Q: What surface does the nanobody cover on its target, a subtilisin inhibitor-like protein from Kineococcus?

The target's sequence is: MSSSASPSGPVSASATGSSVTVTVDDGNGGRQTWELSCSADGVVAGDHPDAQNACAAIAAAKKPWAPVPKDAACTMIYGGPQTATVKGTWDGVDVDAAFNREDGCEIARWDRIAPLLQPGTPAGRGGSGGGT

The starting nanobody is: QVQLQESGGGLVQAGGSLRLSCAGSGRMSIINVMAWFRQAPGKEREFVSSIETESDSAVYRDSVKGRFTIARDNAANAVYLQMNSLKPEDTAVYYCAAINLRRIKVYWGQGTQVTVSS

Modelled complex:
């Protein structure tokens, strides 16, 4: 009797990707949404402008999705009106995280994965009117 | 297996410059992105800059853009961070990172201290 080699080896392949949708709102009516895939087979895909750097930043960050602890003591520094959301999966774990820059803790959290939320800015970020 | 060694840190006055180096050894051909992170006392490690090994596309955190430049020497498997107009808030241990995106694997260096005095 073969040990059945129990192919209860489960449906392992279905849980292997890292794929997120990133939406960034600049607080002034500008809103951008990117898809980013950092797949286990080594393909970085999607339309994020700095896809490889974004995947790398997420991979290097410690707990990139964890919210600021509820009772954290945070400096009252305002980092700007930008907000972002990240939804999808990372390394098989559901991601549904929101980001802002409203105090020192939130700024630090944003900055840990800045390449994802704030891809390289062309010269002349002169806002909506600058054109590029 | 990838090993990284940072160098070039030290003490510098505000407004000064330093150039950090990170030498990589081992299977560097599997590395897609090289990056610098930093960690100040009592704070979490934060992103500074990164560069893609194939395109040399670079990204910077906003607070260092225009002051820091990341560059790579492909033949030497090295990455550099030129830091100009240094400020006391740049004081931190700077870590080099090499990232294999195919396996989502990060290799870290040991860190080099940068101290900016006022």
């Amino acid at each position: 009797m073969s040990s059945s080699a129990s192919p209860s080896g489960p449906v392992s392949a279905s849980a292997t990707g890292s794929s997120v949708t990133v939406t960034v709102d600049d607080g002034n009516g500008g809103r951008q949404t990117w898809e980013l895939s950092c797949s286990a087979d080594g393909v970085v895909a999607g339309d994020h402008p700095d896809a490889q750097n974004a995947c790398a930043a997420i991979a290097a960050a410690k707990k990139p999705w964890a919210p600021v602890p509820k009772d954290a003591a945070c400096t009252m520094i305002y980092g700007g009106p930008q907000t972002a959301t990240v939804k999808g999966t990372w390394d098989g774990v559901d991601v549904d995280a929101a980001f802002n820059r409203e105090d020192g803790c939130e700024i630090a959290r944003w900055d840990r994965i800045a390449p994802l939320l704030q891809p390289g800015t062309p010269a002349g970020r002169g806002g909506s009117g600058g054109g590029t | 297996q990838v090993q990284l060694q940072e160098s070039g840190g030290g003490l510098v006055q505000a407004g000064g410059s330093l150039r950090l180096s990170c030498a990589g050894s081992g299977r560097m051909s599997i590395i897609n992105v090289m990056a610098w992170f930093r960690q100040a006392p009592g704070k979490e490690r934060e992103f500074v800059s990164s560069i893609e090994t194939e395109s040399d596309s670079a990204v910077y955190r906003d607070s260092v853009k225009g002051r820091f430049t990341i560059a790579r020497d492909n033949a030497a498997n090295a990455v550099y961070l030129q830091m100009n107009s240094l400020k006391p808030e740049d004081t931190a241990v700077y870590y080099c990172a090499a990232i294999n995106l195919r396996r989502i694997k990060v290799y870290w260096g040991q860190g080099t201290q940068v101290t900016v005095s006022s």

A: It covers a helix running through the target's Gln52, Asn53, Ala56 and Ala60, flanked by a loop at Asp41 and a helical patch around Asp111 and Pro115. All structures and outcomes here are computed predictions, not assay measurements. Nanobody numbering is sequential, and residues are the binder's unless called the target's.

Q: The first step is Glu52Tyr+Arg102Asn. Glu52 in CDR2 touches the target's Gln52, and Arg102 in CDR3 hydrogen-bonds to the backbone of the target's Asp41. I need something at least as good as the parent sequence, the best so far. Does this qualify?

A: No, it is predicted to fall far short, with no reliable pose. Tyrosine may crowd the helix, and asparagine gives up a positive charge beside an acidic loop.

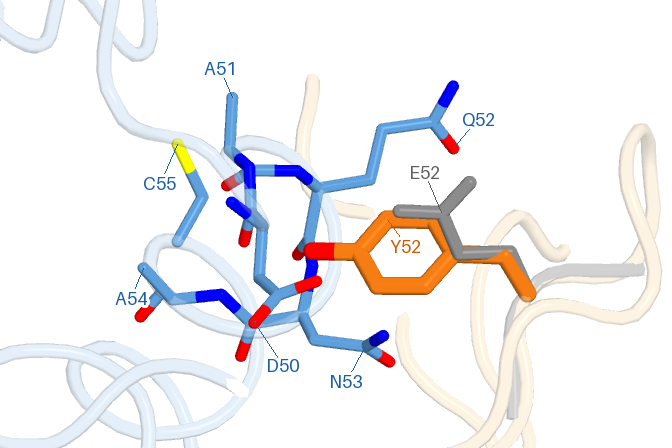
Glu52Tyr near the target's Gln52 and Asn53, with the old side chain gray, the new one orange and target residues blue. These views use one predicted model apiece and draw its polar contacts as dashes; the discussion ignores those that don't recur across predictions.

Q: In Ser57Arg+Leu101Phe, Ser57 has a backbone hydrogen bond with the target's Asn53, and Leu101 rests on the target's Gln52, Cys55 and Ala56. Does affinity drop?

A: Yes, predicted affinity drops sharply, and no placement is trustworthy. Either larger side chain could obstruct the approach to the helix.

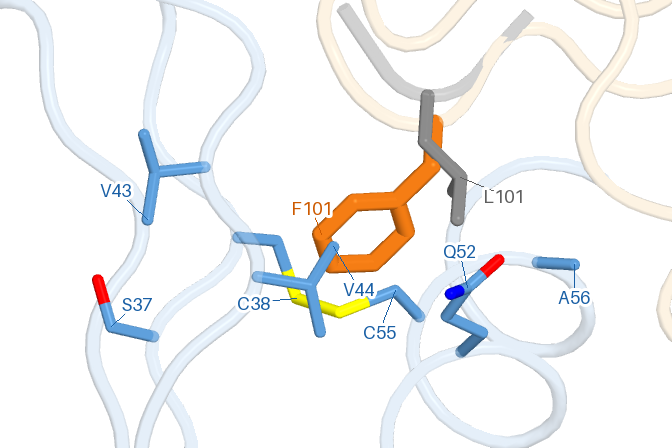
Leu101Phe with the target's Val44, Gln52, Cys55 and Ala56.

Q: Glu52Gly+Leu101Trp+Ile104Val changes two of those helix contacts, plus Ile104, which lies against the target's Ala59 and Trp90. Does it weaken or strengthen binding?

A: It greatly weakens modelled binding, leaving the pose uncertain. Tryptophan may be too bulky, while glycine and valine offer less surface for packing.

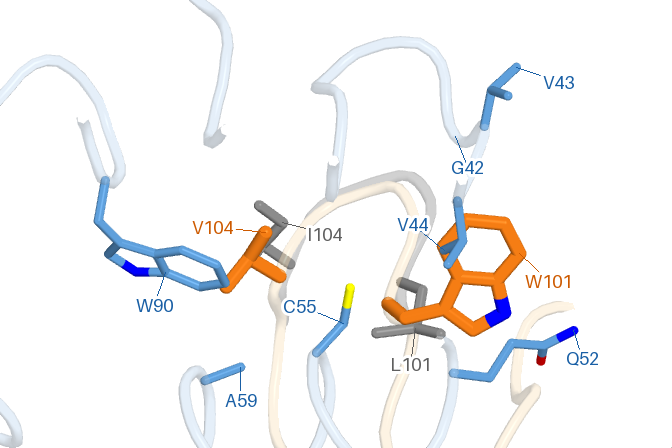
Leu101Trp+Ile104Val with the target's Val44, Cys55, Ala59 and Trp90.

Q: Predict the consequence of Ser50His+Leu101Tyr+Arg102Val. Ser50 hydrogen-bonds to the target's Asn53, and the other two touch the helix and acidic loop, respectively.

A: Probably much weaker engagement, with no convincing complex. Rings may fit poorly at 50 and 101, and valine cannot make arginine's side-chain hydrogen bonds.

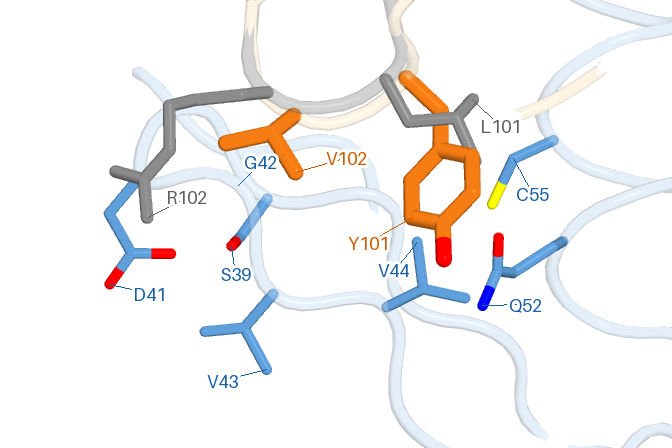
Leu101Tyr+Arg102Val with the target's Asp41, Gly42, Val44 and Gln52.

Q: Ser50Thr+Leu101His replaces the same two helix contacts. Does it at least match the parent sequence?

A: No, it is predicted to be far worse, without a settled pose. Threonine keeps a hydroxyl but adds a branch, and histidine puts a polar ring on a largely nonpolar patch. Either could be responsible.

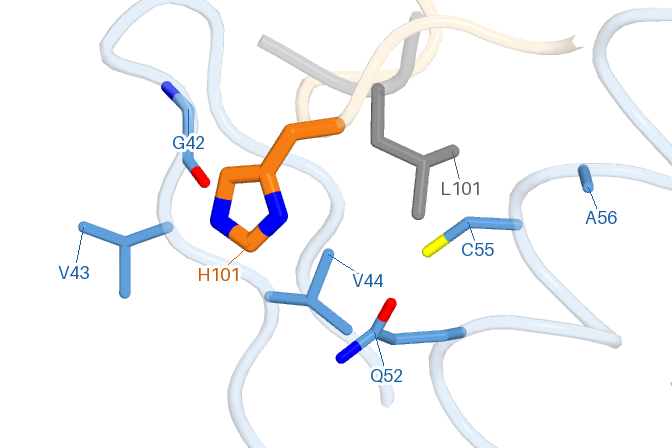
Leu101His with the target's Val44, Gln52, Cys55 and Ala56.

Q: Asp56Gly+Ala58Gly lies in CDR2, where Asp56 has no lasting target contact and Ala58 grazes the target's Asn53. Does it reduce affinity?

A: No, predicted affinity rises, and this becomes the parent sequence. Neither glycine holds a contact, so the reason is unclear. The loop may bend more easily, or shedding a negative charge may suit this acidic target.

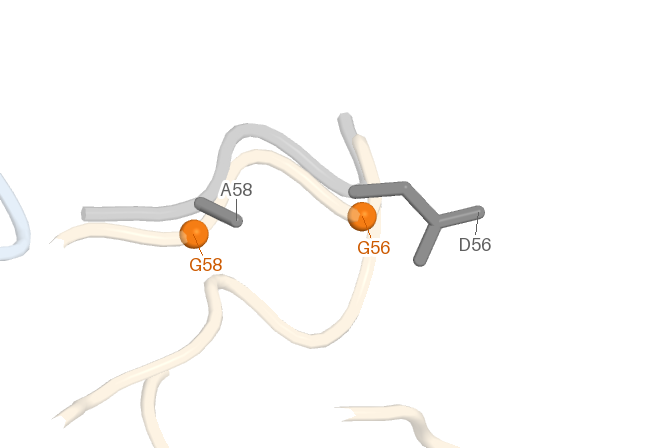
Asp56Gly+Ala58Gly, with no target residue close enough to be drawn.

Q: Next comes Val33Ile+Leu101Phe. Val33 in CDR1 sits against the target's Gln52 and Ala56, and Leu101 now also reaches the target's Val44. Weaker or stronger?

A: Much weaker in the prediction, and the docking is unresolved. Every ring tried at 101 accompanies a large loss, suggesting limited room, though none comes as a single mutation.

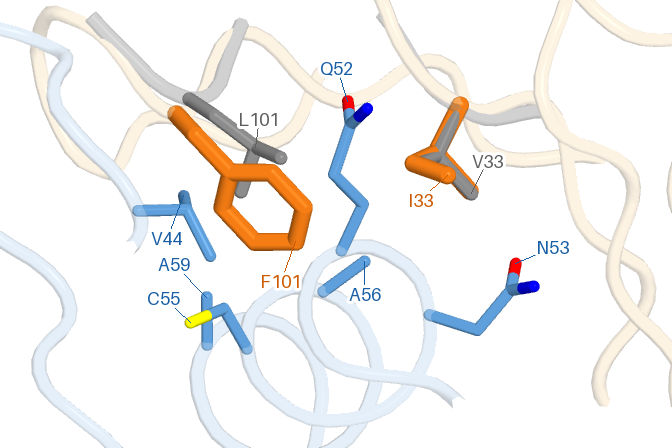
Val33Ile+Leu101Phe with the target's Val44, Gln52, Cys55 and Ala56.

Q: What does Ser50Glu+Ile51Val do to engagement? Ser50 bonds to the target's Asn53, which Ile51 only brushes.

A: It probably weakens it greatly, and no dependable pose emerges. Glutamate may force a long, charged group into a space suited to a small hydroxyl.

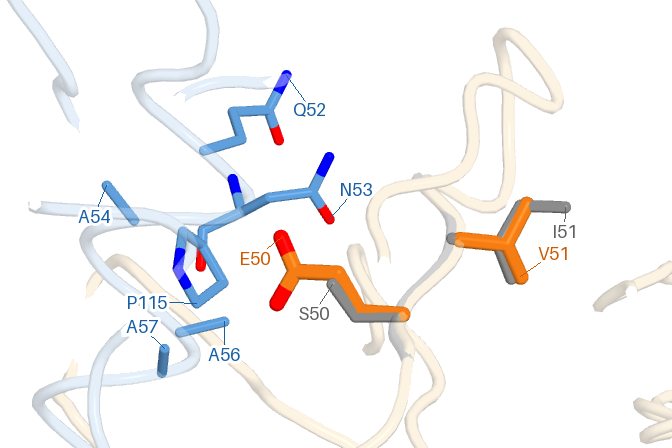
Ser50Glu+Ile51Val with the target's Asn53, Ala56, Ala57 and Pro115.

Q: In Thr53Val+Ser55Asp+Ile104Leu, the two CDR2 residues have no persistent target contact, while Ile104 now touches the target's Cys38 and Ala59. Is this as good as the parent sequence?

A: No, it is predicted to fall well short, with its placement in doubt. The contacts don't explain why, though the acidic target might repel the added aspartate.

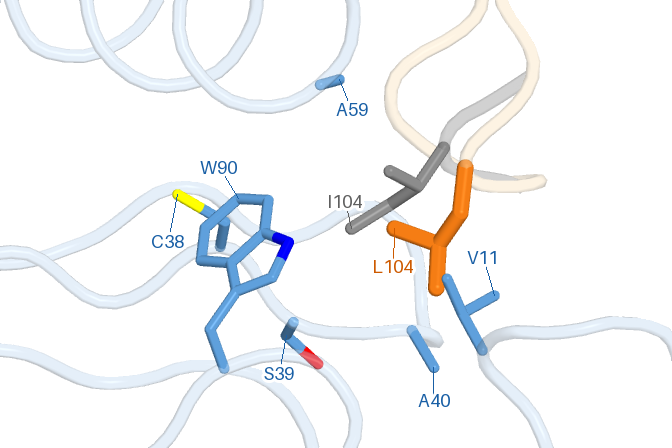
Ile104Leu with the target's Cys38, Ala59 and Trp90.

Q: With Ile51Leu+Glu52Ile, Ile51 skims the target's Asn53, and Glu52 lies against both it and the target's Gln52. Is affinity reduced?

A: Yes, computed affinity falls steeply, with no credible arrangement. Nonpolar isoleucine may be a poor partner for those two amides.

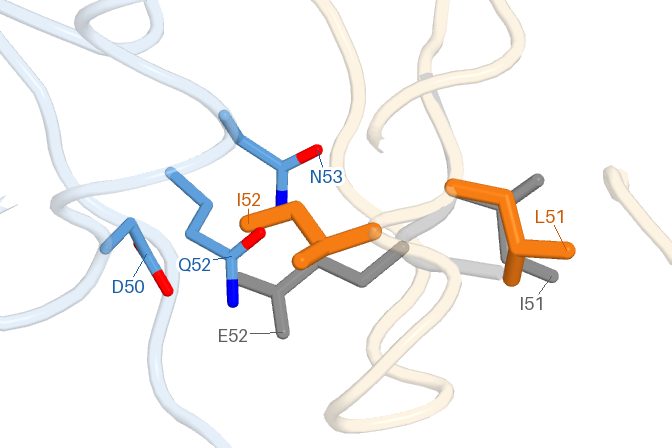
Ile51Leu+Glu52Ile with the target's Asp50, Gln52 and Asn53.

Q: Glu52Gln+Ile104Lys alters that amide contact and the packing against the target's Cys38 and Ala59. Does binding weaken or strengthen?

A: Predicted binding weakens greatly, and the pose is unreliable. Glutamine keeps roughly glutamate's shape, so a charged lysine on a hydrophobic patch is the likelier cause, though the two aren't separated.

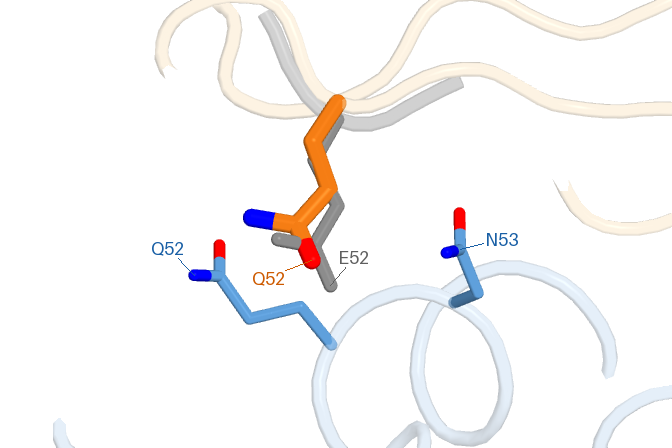
Glu52Gln with the target's Gln52 and Asn53.

Q: Predict the effect of Asn100Arg+Ile104Leu. Asn100 in CDR3 has no regular target contact, and Ile104 meets the target's Cys38 and Ala59.

A: Probably stronger engagement, and both mutations join the parent sequence. Leu104 packs against the target's Ala59 and Trp90, and Arg103 gains a backbone-to-backbone hydrogen bond with the target's Ala40. Arg100 makes no stable contact, but the pair may seat CDR3 better. Leucine at 104 alone therefore seems unlikely to explain the earlier loss.

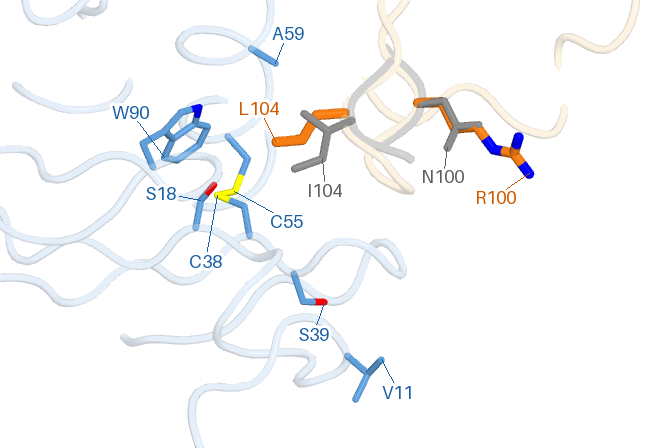
Asn100Arg+Ile104Leu with the target's Cys38, Cys55, Ala59 and Trp90.

Q: For Val33Tyr+Glu52His, Val33 touches the target's Gln52 and Ala56, and Glu52 now hydrogen-bonds to the target's Asn53. Does it hold up against the parent sequence?

A: No, it is predicted to be much poorer, with no clear binding mode. Two rings may overcrowd this stretch of helix.

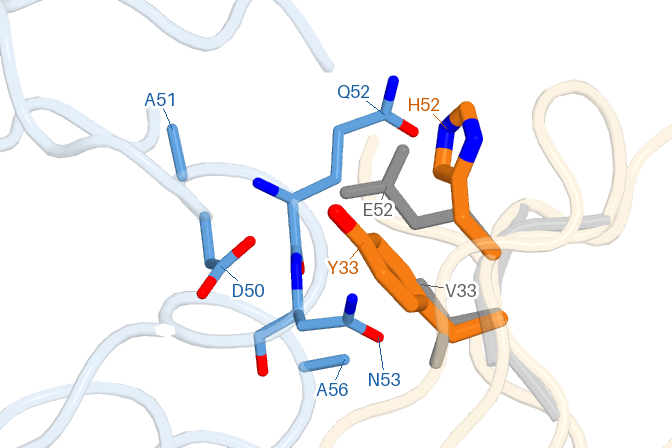
Val33Tyr+Glu52His with the target's Gln52, Asn53 and Ala56.

Q: Gly58Ala+Leu104Ile restores two starting residues. Gly58 has no sustained target contact, and Leu104 lies on the target's Ala59 and Trp90. Does affinity decrease?

A: Yes, predicted affinity decreases, so the parent sequence stays. Ala58 just grazes the target's Asn53 and Gly120, while Ile104 keeps the target's Ala59 but loses its Trp90. Leucine's shape may fit better here, or glycine's flexibility may matter.

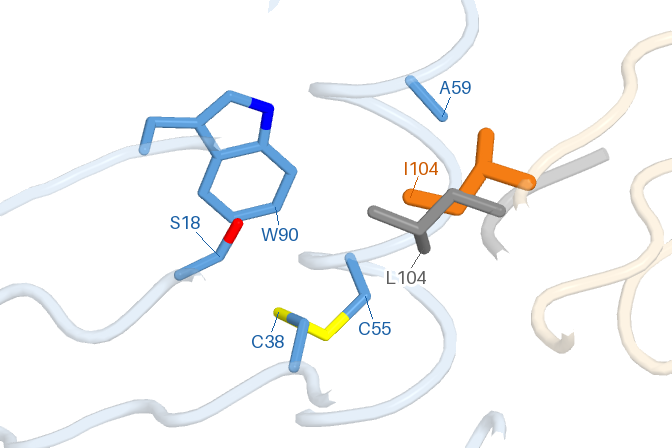
Leu104Ile with the target's Cys38, Cys55, Ala59 and Trp90.

Q: Consider Val59His+Ile99Phe+Arg103Leu. Val59 nestles among the target's Asp50, Asn53 and Pro115, Ile99 covers the target's Ala56, and Arg103 makes that backbone bond. Stronger or weaker?

A: Far weaker as modelled, with no well-defined complex. Rings may overfill two snug sites. Leucine could keep a backbone bond, but removes a positive charge near the acidic loop.

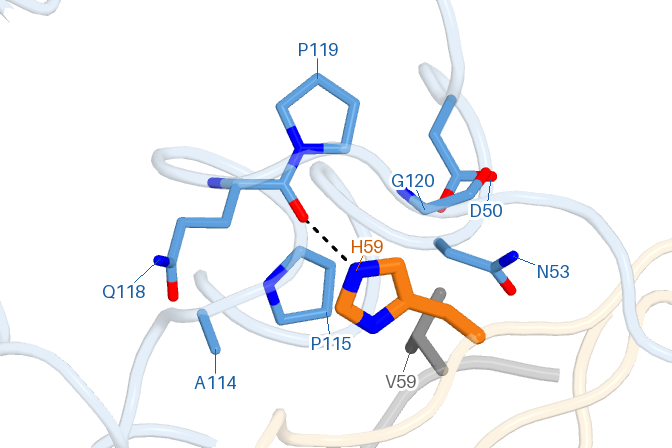
Val59His with the target's Asp50, Asn53, Pro115 and Gln118.

Q: What follows from Met34Trp+Thr53Val+Arg102Lys? Met34 and Thr53 make no consistent target contact, and Arg102 leans on the target's Asp41.

A: Probably stronger engagement, making this the parent sequence. Lys102 keeps the charge and the contact, while Trp34 and Val53 stay off the target. The pose shifts: Asp62 hydrogen-bonds to the target's Gln118, Leu101 trades the target's Ala56 for its Val44, and Glu52 lets go of the target's Asn53. The loops may be subtly reshaped, but no single mutation can be credited.

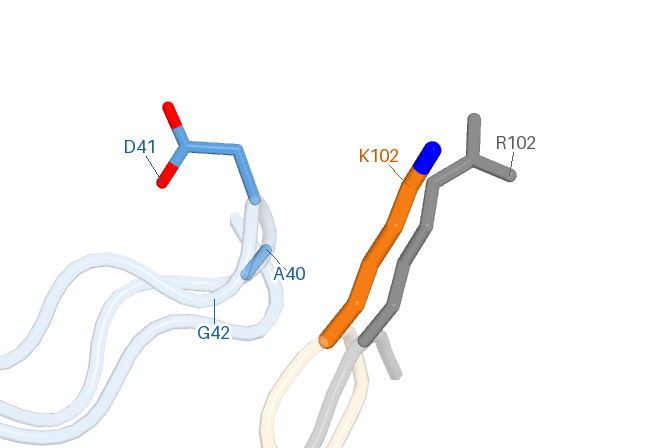
Arg102Lys with the target's Ala40, Asp41 and Gly42.

Q: In Ser50Asn+Ser57Ala, both serines hydrogen-bond with the target's Asn53, Ser57 by a backbone bond. Does this equal or beat the parent sequence?

A: No, it is predicted to fall far below, with no secure pose. Alanine could preserve a backbone bond, so suspicion leans toward position 50, where every replacement tried is larger and accompanies a large loss.

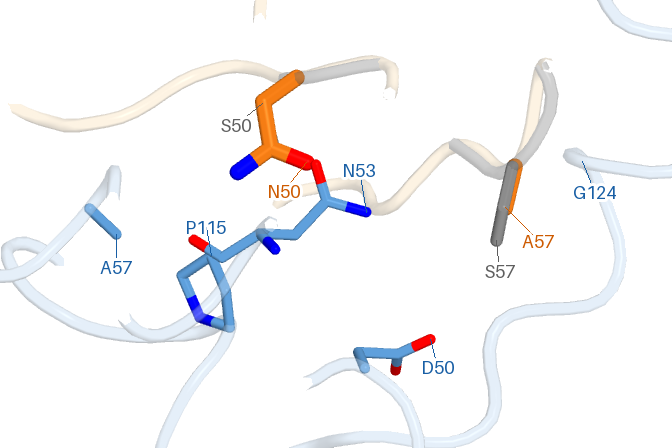
Ser50Asn+Ser57Ala with the target's Asp50, Asn53, Ala57 and Pro115.

Q: Which design is best overall?

A: The one carrying Met34Trp+Thr53Val+Asp56Gly+Ala58Gly+Asn100Arg+Arg102Lys+Ile104Leu. It is predicted to bind far better than the start, with a confidently modelled interface.

Its sequence is: QVQLQESGGGLVQAGGSLRLSCAGSGRMSIINVWAWFRQAPGKEREFVSSIEVESGSGVYRDSVKGRFTIARDNAANAVYLQMNSLKPEDTAVYYCAAIRLKRLKVYWGQGTQVTVSS

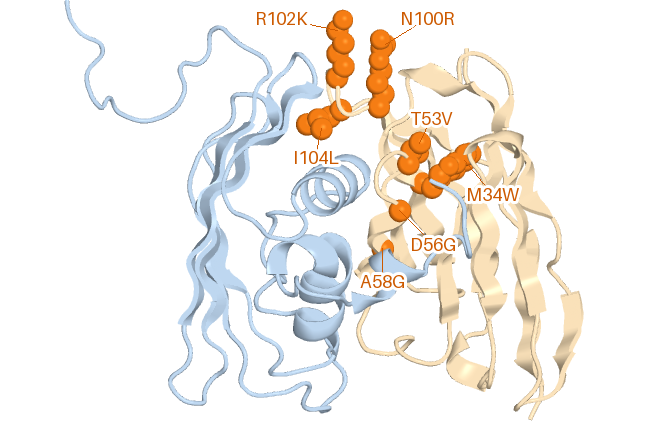
The whole final complex, with the target pale blue, the binder pale orange and side chains that differ from the start as orange spheres.

Q: What does this target want from a binder?

A: The predictions favor aliphatic side chains along its helix, at Val33, Val59, Ile99, Leu101 and Val106, with Leu104 against the target's Cys38, Cys55, Ala59 and Trp90. They favor small serines at 50 and 57 beside the target's Asn53, and Glu52 against its Gln52. By the acidic loop, they favor a positive residue at 102 and the backbone bond from Arg103.

The framework contributes too, though no step varies it. Phe37 and Trp108 cover the target's Ala60, Phe47 meets its Pro115, Arg61 forms a salt bridge with its Asp111, and Asp62 bonds to its Gln118.

Since mutations always come in groups, lessons about single positions are inferences. The predictions favor conservative changes at contacts and freer ones nearby, such as the CDR2 glycines. They argue against enlarging Ser50, replacing Glu52, putting a charge at 104, or crowding the helix with rings, especially at 101.